Target, a bacterial iron-only hydrogenase system regulator (possibly one domain of it): MDLRIAIVGIIVEDIKVSDKVNEVLHEYSQYIEGRMGLPKVDENVNVISIVMKAPQDEISAMTGKIGMIENVNCKAVYSRA

Starting binder, a 113-residue nanobody: QVQLQESGGGLVQPGGSLRLSCAASGTDLGKYGAGWYRQAPGKERELVASIRKSGETDYAESVEGRFTISRDNVKNTLYLQMNSLKPEDTAMYYCRDVMATSWGQGTQVTVSS

In silico complex, binder last:
Amino acid sequence: MDLRIAIVGIIVEDIKVSDKVNEVLHEYSQYIEGRMGLPKVDENVNVISIVMKAPQDEISAMTGKIGMIENVNCKAVYSRA
Amino acid sequence: QVQLQESGGGLVQPGGSLRLSCAASGTDLGKYGAGWYRQAPGKERELVASIRKSGETDYAESVEGRFTISRDNVKNTLYLQMNSLKPEDTAMYYCRDVMATSWGQGTQVTVSS
Repeated sequence: MDLRIAIVGIIVEDIKVSDKVNEVLHEYSQYIEGRMGLPKVDENVNVISIVMKAPQDEISAMTGKIGMIENVNCKAVYSRA
Repeated sequence: QVQLQESGGGLVQPGGSLRLSCAASGTDLGKYGAGWYRQAPGKERELVASIRKSGETDYAESVEGRFTISRDNVKNTLYLQMNSLKPEDTAMYYCRDVMATSWGQGTQVTVSS
């Protein structure tokens, strides 16, 4: 099983969904090497940066879940193979 | 516990159409968001379509314009309309929402002449 390293950027534009985003991140906590959160970067805007080391399938599953949440944008930047 | 049951797959010729269904229980598909993934043989699962609580949709570049995701909140069912199917769309298809912690059995789509 090949592990990938990715930086995952998450922008949350509605404080009401922050708990759900954190719930998803907790589900994948075994794969998270580091996390930085910046609350209130702008009015109603929180930013979370995650470093993951995980199988591609797990990174895709997590980013897919988070990106499906209303008012949340989520993108991954992968290390080169 | 969240349970998702995919159906509607099958064998179809290139250019054909299929409509996949995902019946959900233990979750409300209208509460957060849901999407369809696919896994071709020997490849990783990839998100191909998603729909948010508001109804906003997003598609992978490889399927945009050909696939349409929709949701029936009364039936708690997610759909994927697949048109202009190509051999490259051959895969096991899975649905998932934000609350699901495991995959269903999936439904096989095979596009072959």

The site is mostly helical. It takes in the target's Val17, Lys20, Val24 and Glu27 and a stretch from Gln56 to Met68, along with Ile69 and Glu70 in a loop and Arg4 on a strand. Residues are numbered sequentially along each chain, not by an antibody scheme. All structures and outcomes here are computed, so they are plausible forecasts that no experiment has checked. Each round mutates the template, meaning the best design so far.

If Tyr32 to Trp and Glu56 to Arg are engineered into the starting binder, the target is predicted to find it a much tighter partner. In CDR1, Tyr32 rests only on the target's Lys20, while the larger indole also reaches Val17. In CDR2, Glu56 sits near the target's Glu70, and Arg removes that like-charge pairing without making a steady contact of its own. The binder's Arg52 gains a hydrogen bond to the target's Ile69 backbone, and its Tyr37 leaves Met68. Wider packing and less repulsion could both contribute. This design becomes the template.

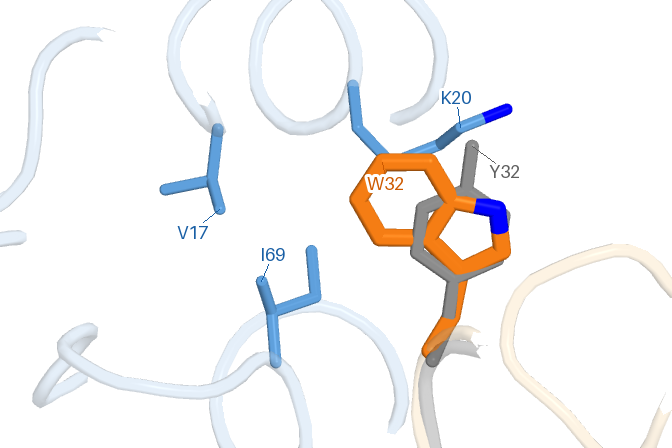
Tyr32 to Trp beside Val17, Lys20 and Ile69, with the old side chain gray, the new one orange and target residues blue. In every panel, a dashed line is a polar contact in that particular model; the text counts only contacts that most of the models share.

After Trp32 to Val, Gly35 to Glu and Ala100 to Ile, the binder likely binds far more loosely. No reliable pose emerges, so explanations rest on the template. Val probably cannot span the target's Val17 and Lys20 as Trp does, and Glu35 would put a charge beside its nonpolar Met68. Ile adds bulk where the CDR3 backbone bonds to the target's Lys65. The template stays.

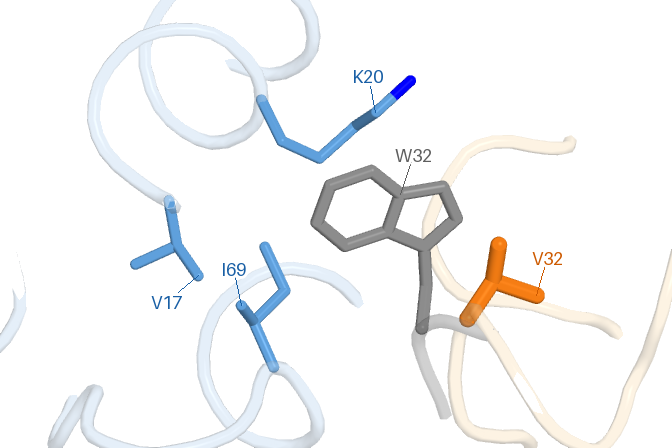
Trp32 to Val near the target's Val17, Lys20 and Ile69, overlaid on the template's pose.

The predicted affinity conferred by Ala34 to Ser, Arg52 to Lys and Arg96 to Gly exceeds that of the template. Arg96, in CDR3, presses against the target's Lys65, positive against positive, whereas Gly only grazes Met68. Lys52 still lies on the target's Met68 and Glu70 and bonds to the Gly67 backbone, but gives up Arg's bonds to Ile69 and Val72. Ser34, like Ala, hardly meets Met68.

In the binder's framework, Tyr37 now packs against the target's Ala61 and Met68 and bonds to the Ala61 backbone, while Ser50 in CDR2 comes off Met68. Removing bulk and charge at 96 may let this face settle closer, though the mutations are not separated. All three carry forward into the new template.

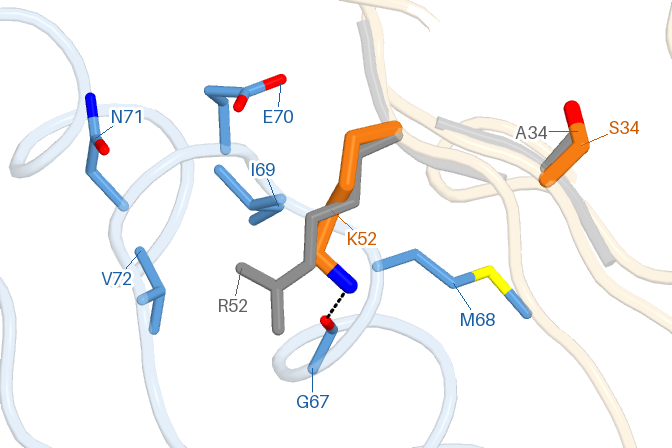
Arg52 to Lys and Ala34 to Ser, with the target's Gly67 through Val72.

Flag on Trp32 to Tyr, Asp58 to Thr and Gly96 to Arg: a large predicted affinity loss. Arg96 again crowds the target's Lys65 with a like charge, and the binder's Gln39 loses its hydrogen bond to Asp57. Tyr32 still covers the target's Lys20, with a smaller ring, and position 58 makes no lasting contact either way. A new bond from Lys52 to the target's Val72 backbone apparently does not compensate. The template is kept.

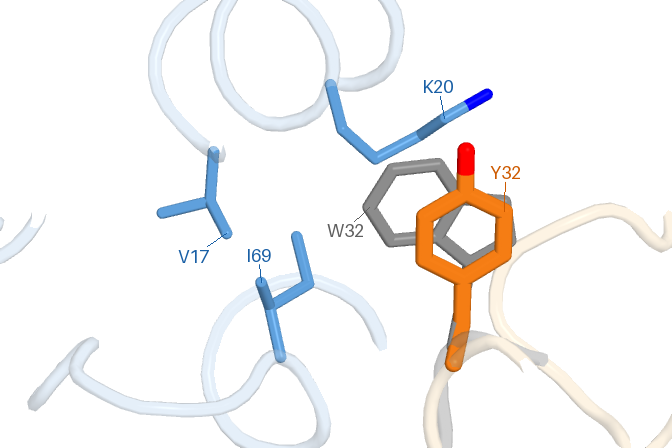
Trp32 to Tyr beside the target's Val17, Lys20 and Ile69.

Note re Trp32 to Asp, Lys52 to Val and Asp97 to Gln: the set sharply weakens modelled affinity for the target. Asp32 forms a salt bridge with the target's Lys20, but an exposed ion pair may be a poor trade for a broad aromatic surface. Val52 keeps the packing against Met68 and Glu70 but has no side-chain donor for the Gly67 backbone. Position 97 remains marginal, and the template is unchanged.

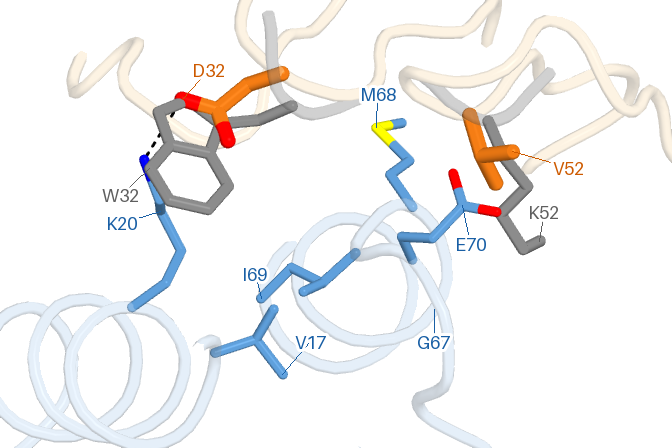
Lys52 to Val and Trp32 to Asp, with the target's Val17, Lys20 and Gly67 through Glu70.

With Lys52 to Arg, Ser54 to Leu and Met99 to Leu, the binder is expected to bind much less tightly. Its placement becomes uncertain. Earlier designs accommodate Arg52, and Met99 only brushes the target's Lys20, so suspicion falls on position 54. Ser there bonds to the target's Glu70 through both backbone and hydroxyl, and Leu has no hydroxyl to offer. None of these is kept.

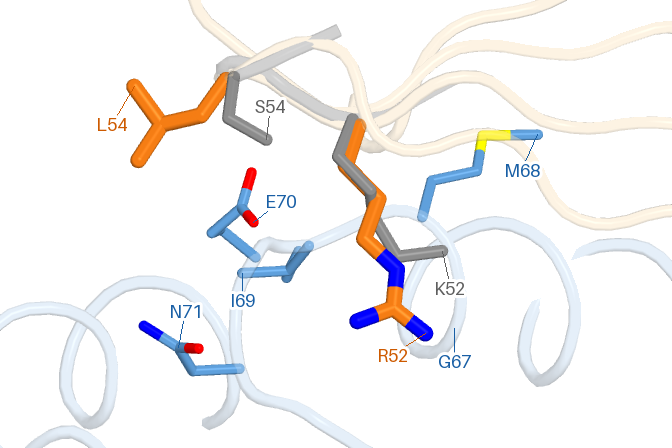
Lys52 to Arg and Ser54 to Leu near the target's Gly67 through Asn71, overlaid on the template's pose.

If Trp32 to Tyr, Gly35 to Leu and Ser54 to Phe are engineered in, the target is predicted to find the binder a far looser partner. The complex has no dependable arrangement. Phe54 cannot replace the hydroxyl bond to the target's Glu70, and Tyr32 offers Lys20 less surface. Leu35 suits Met68 chemically, but there may be no room for it. The template stands.

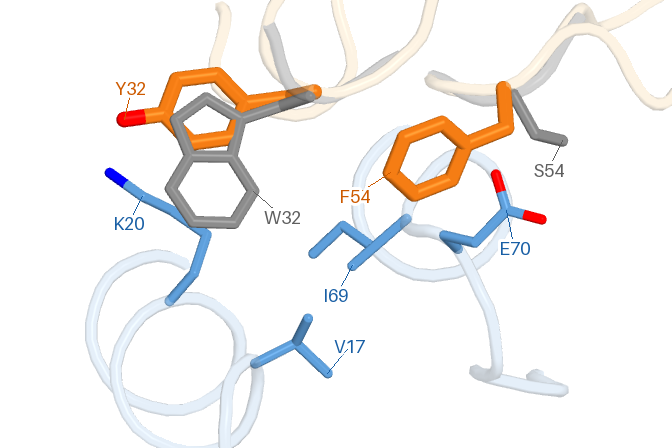
Trp32 to Tyr and Ser54 to Phe near the target's Val17, Lys20, Ile69 and Glu70, overlaid on the template's pose.

After Gly35 to Thr, Ser54 to Gly and Ala100 to Ser, the binder likely binds much more weakly. Even these modest changes leave it without a credible pose. Gly54 drops the hydroxyl that serves the target's Glu70, and Thr35 adds a branched side chain near Met68. Ser100 could in principle keep the backbone bond to Lys65, so its part is unclear. The mutations are dropped.

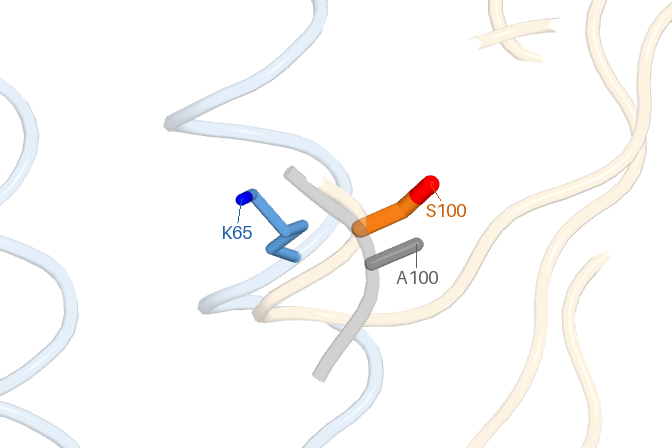
Ala100 to Ser near the target's Lys65, overlaid on the template's pose.

The computed affinity conferred by Ser34 to Leu, Lys53 to Arg and Thr101 to Asn trails the template's by a wide margin. The binding geometry is unresolved, and the old contacts explain little. Lys53 holds the target's Glu70 through its backbone, which Arg shares, and Ser34 and Thr101 barely reach the target. Leu34 might disturb the binder's own packing. The template stays.

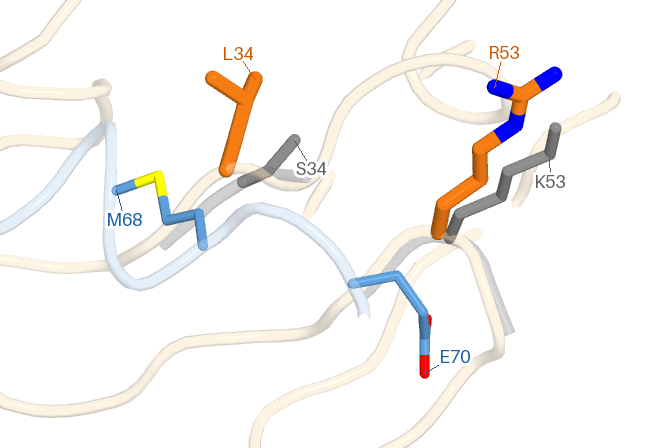
Lys53 to Arg and Ser34 to Leu near the target's Met68 and Glu70, overlaid on the template's pose.

Flag on Trp32 to Tyr, Gly96 to Arg and Thr101 to Asp: a steep predicted drop in affinity. Tyr32 keeps contact with the target's Lys20, but Arg96 again brings its charge near Lys65, and Asp101 stays too peripheral to pair with that lysine. The binder's Tyr37 loses its hold on Ala61, and Gln39 its bond to Asp57, although Lys52 gains one to the Ile69 backbone. This suggests a less well seated framework, and the variant is set aside.

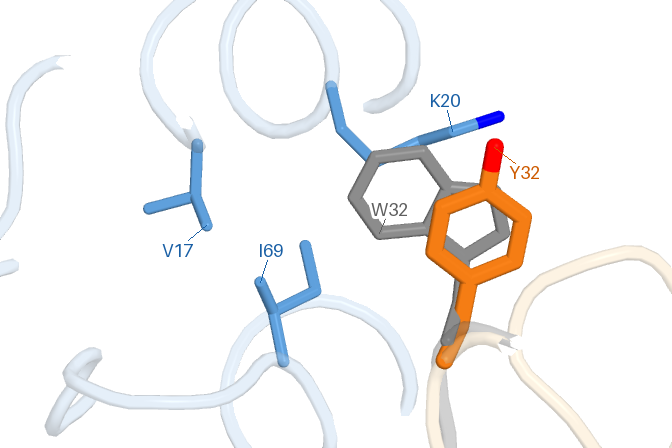
Trp32 to Tyr, shown with the target's Val17, Lys20 and Ile69.

Note re Gly33 to His, Gly35 to Met and Asp97 to Thr: predicted affinity for the target falls greatly. No trustworthy complex results. Both glycines lie at the edge of contact with the target's Met68, so large side chains could obstruct its approach or reshape CDR1. The light contact of Asp97 says little about Thr. The template is retained.

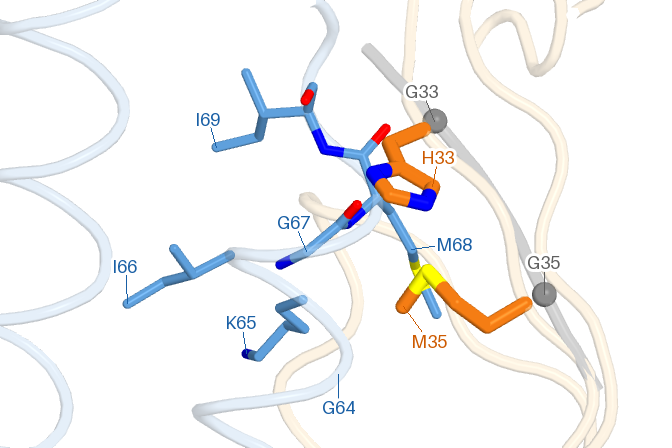
Gly33 to His and Gly35 to Met near the target's Gly64 through Ile69, overlaid on the template's pose.

With Gly33 to Ser, Asp97 to Tyr and Ala100 to Val, the binder is expected to bind far less tightly. It cannot be placed with confidence. Tyr97 and Val100 enlarge CDR3 near the target's Lys65 and may disturb the backbone bond from position 100. Ser33 is small but, like any replacement, restricts the backbone more than Gly. Nothing carries forward.

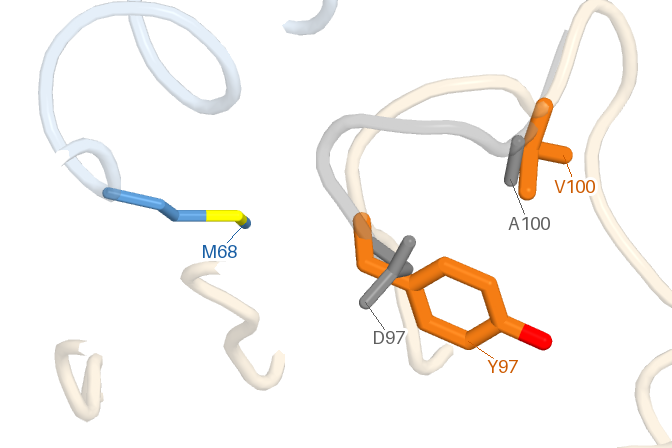
Ala100 to Val and Asp97 to Tyr near the target's Met68, overlaid on the template's pose.

If Ser34 to Leu, Gly35 to Asp and Val98 to Ile are introduced, the target is predicted to find the binder a much looser partner. Its orientation is left in doubt. Val98 nestles among the target's Lys20, Met68 and Ile69, where Ile keeps the chemistry but might overfill the space. Leu34 and Asp35 also add bulk and charge near Met68, so no single cause stands out. The template holds.

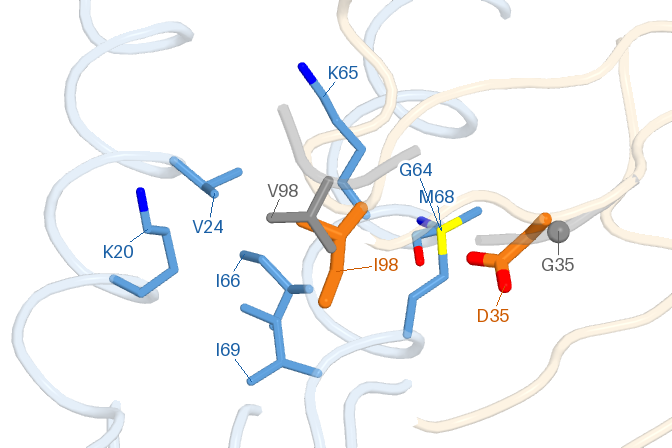
Val98 to Ile and Gly35 to Asp near target residues including Lys20, Val24, Met68 and Ile69, overlaid on the template's pose.

After Gly33 to Asn, Ser34 to Gly and Ile51 to Val, the binder likely binds far more loosely. It has no convincing docked position. All three original residues only skim the target's Met68, so lost contacts hardly account for this. Moving a glycine along CDR1 and trimming Ile51 may instead alter the binder's shape. The template remains.

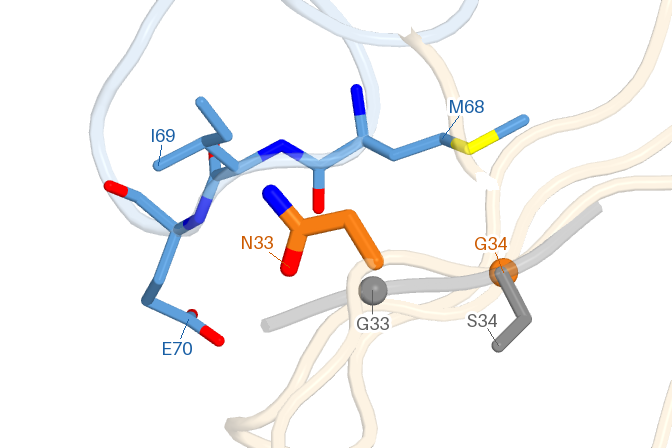
Gly33 to Asn and Ser34 to Gly near the target's Met68, Ile69 and Glu70, overlaid on the template's pose.

The predicted affinity conferred by Ser54 to Glu and Gly96 to Ala falls well short of the template's. Glu54 trades hydrogen bonds with the target's Glu70 for a like-charge contact, and neighboring Lys53 loses its backbone bond there too. Ala96 touches Met68 as lightly as Gly does. The binder's Gln39 and Trp103 release Asp57 and Ala61, while Tyr37 and Lys52 gain bonds to the backbones of Ser60 and Ile69. Disruption at Glu70 is the clearest candidate cause. Neither mutation is kept.

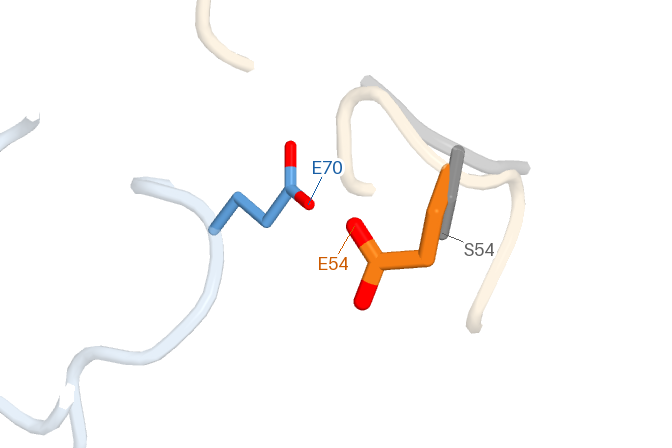
Ser54 to Glu beside the target's Glu70.

Flag on Gly33 to Pro, Ser54 to Ala and Gly96 to Leu: a major loss of modelled affinity. The pose is too uncertain to read. Ala54 lacks the hydroxyl for the target's Glu70, Pro33 constrains the CDR1 backbone, and Leu96 returns bulk to the region facing Lys65 and Met68. Any of these could matter, and the template stays.

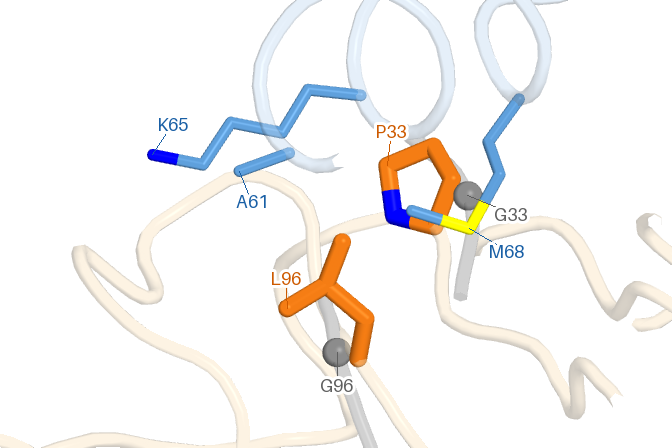
Gly96 to Leu and Gly33 to Pro, with the target's Ala61, Lys65 and Met68.

Note re Ile51 to Val, Lys53 to Ser and Gly96 to Asn: expected affinity for the target is much weaker. Ser53 loses the backbone bond to the target's Glu70 and removes a positive charge near that acid. Val51 slips out of reach of Met68, while Asn96 merely brushes Lys65 and Met68. A loosened CDR2 grip is a plausible explanation. The template is unchanged.

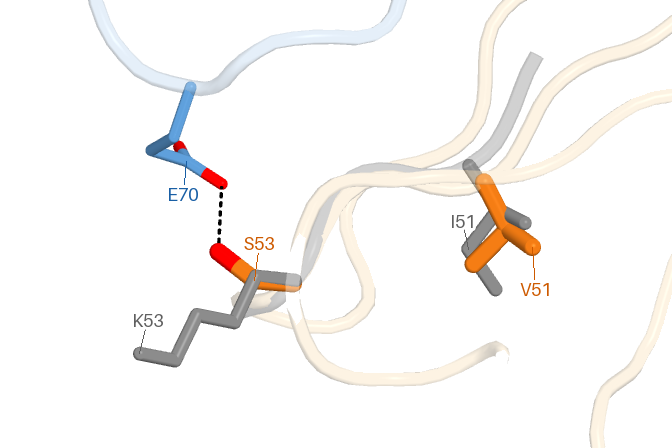
Lys53 to Ser and Ile51 to Val, with the target's Glu70.

With Trp32 to Ile, Ile51 to Leu and Met99 to Tyr, the binder is expected to bind much less tightly. Ile32 scarcely reaches the target's Lys20, and Tyr99, as marginal there as Met, does not fill in. Leu51 has no steady target contact. The binder's Tyr37 and Gln39 also let go of Ala61 and Asp57, suggesting a shift beyond the mutated loops. These mutations are dropped.

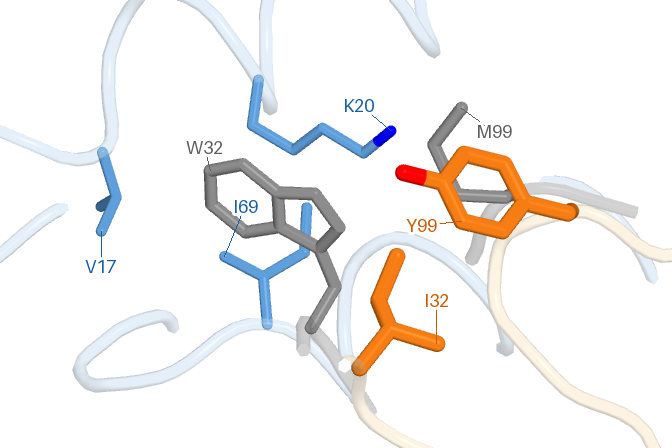
Trp32 to Ile and Met99 to Tyr, with the target's Val17, Lys20 and Ile69.

The best design overall comes from round three and carries Trp32, Ser34, Lys52, Arg56 and Gly96. It is predicted to bind far better than the start, with moderate confidence in the modelled interface.

Final binder: QVQLQESGGGLVQPGGSLRLSCAASGTDLGKWGSGWYRQAPGKERELVASIKKSGRTDYAESVEGRFTISRDNVKNTLYLQMNSLKPEDTAMYYCGDVMATSWGQGTQVTVSS

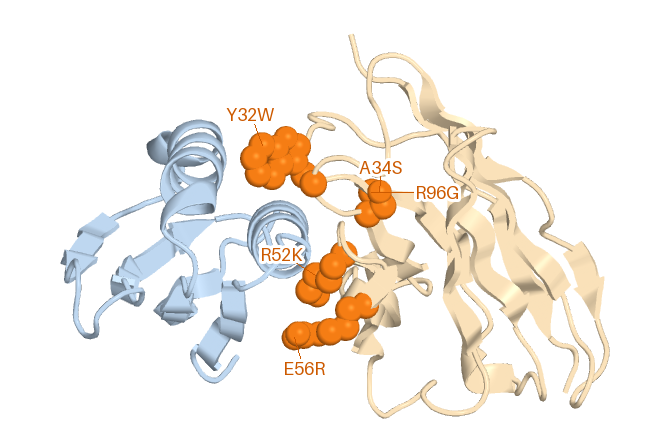
The final complex, with the target pale blue, the binder pale orange and side chains that differ from the start as orange spheres.

The predictions favor a binder that covers the target's Lys20, Met68 and Ile69 with a broad aromatic at 32 and a compact hydrophobe at 98, here Trp and Val. For the target's Gly67 to Glu70 stretch, they favor a long hydrogen-bond donor at 52, Lys53 with its backbone bond, and a small hydroxyl side chain at 54. Near the target's Lys65, they favor Gly96 and the backbone bond from Ala100. The framework matters in the model too: Tyr37 and Trp103 rest on the target's Ala61, Gln39 and Arg45 engage Asp57, and Glu44 pairs with Arg4. These framework positions are untested by mutation.

The predictions argue against acids at 54 or 56 near the target's Glu70, a positive charge or extra bulk at 96, a smaller residue at 32, and replacing Gly33 or Gly35, however slight their contacts look. Because every round changes several residues at once, each single-position preference remains an inference.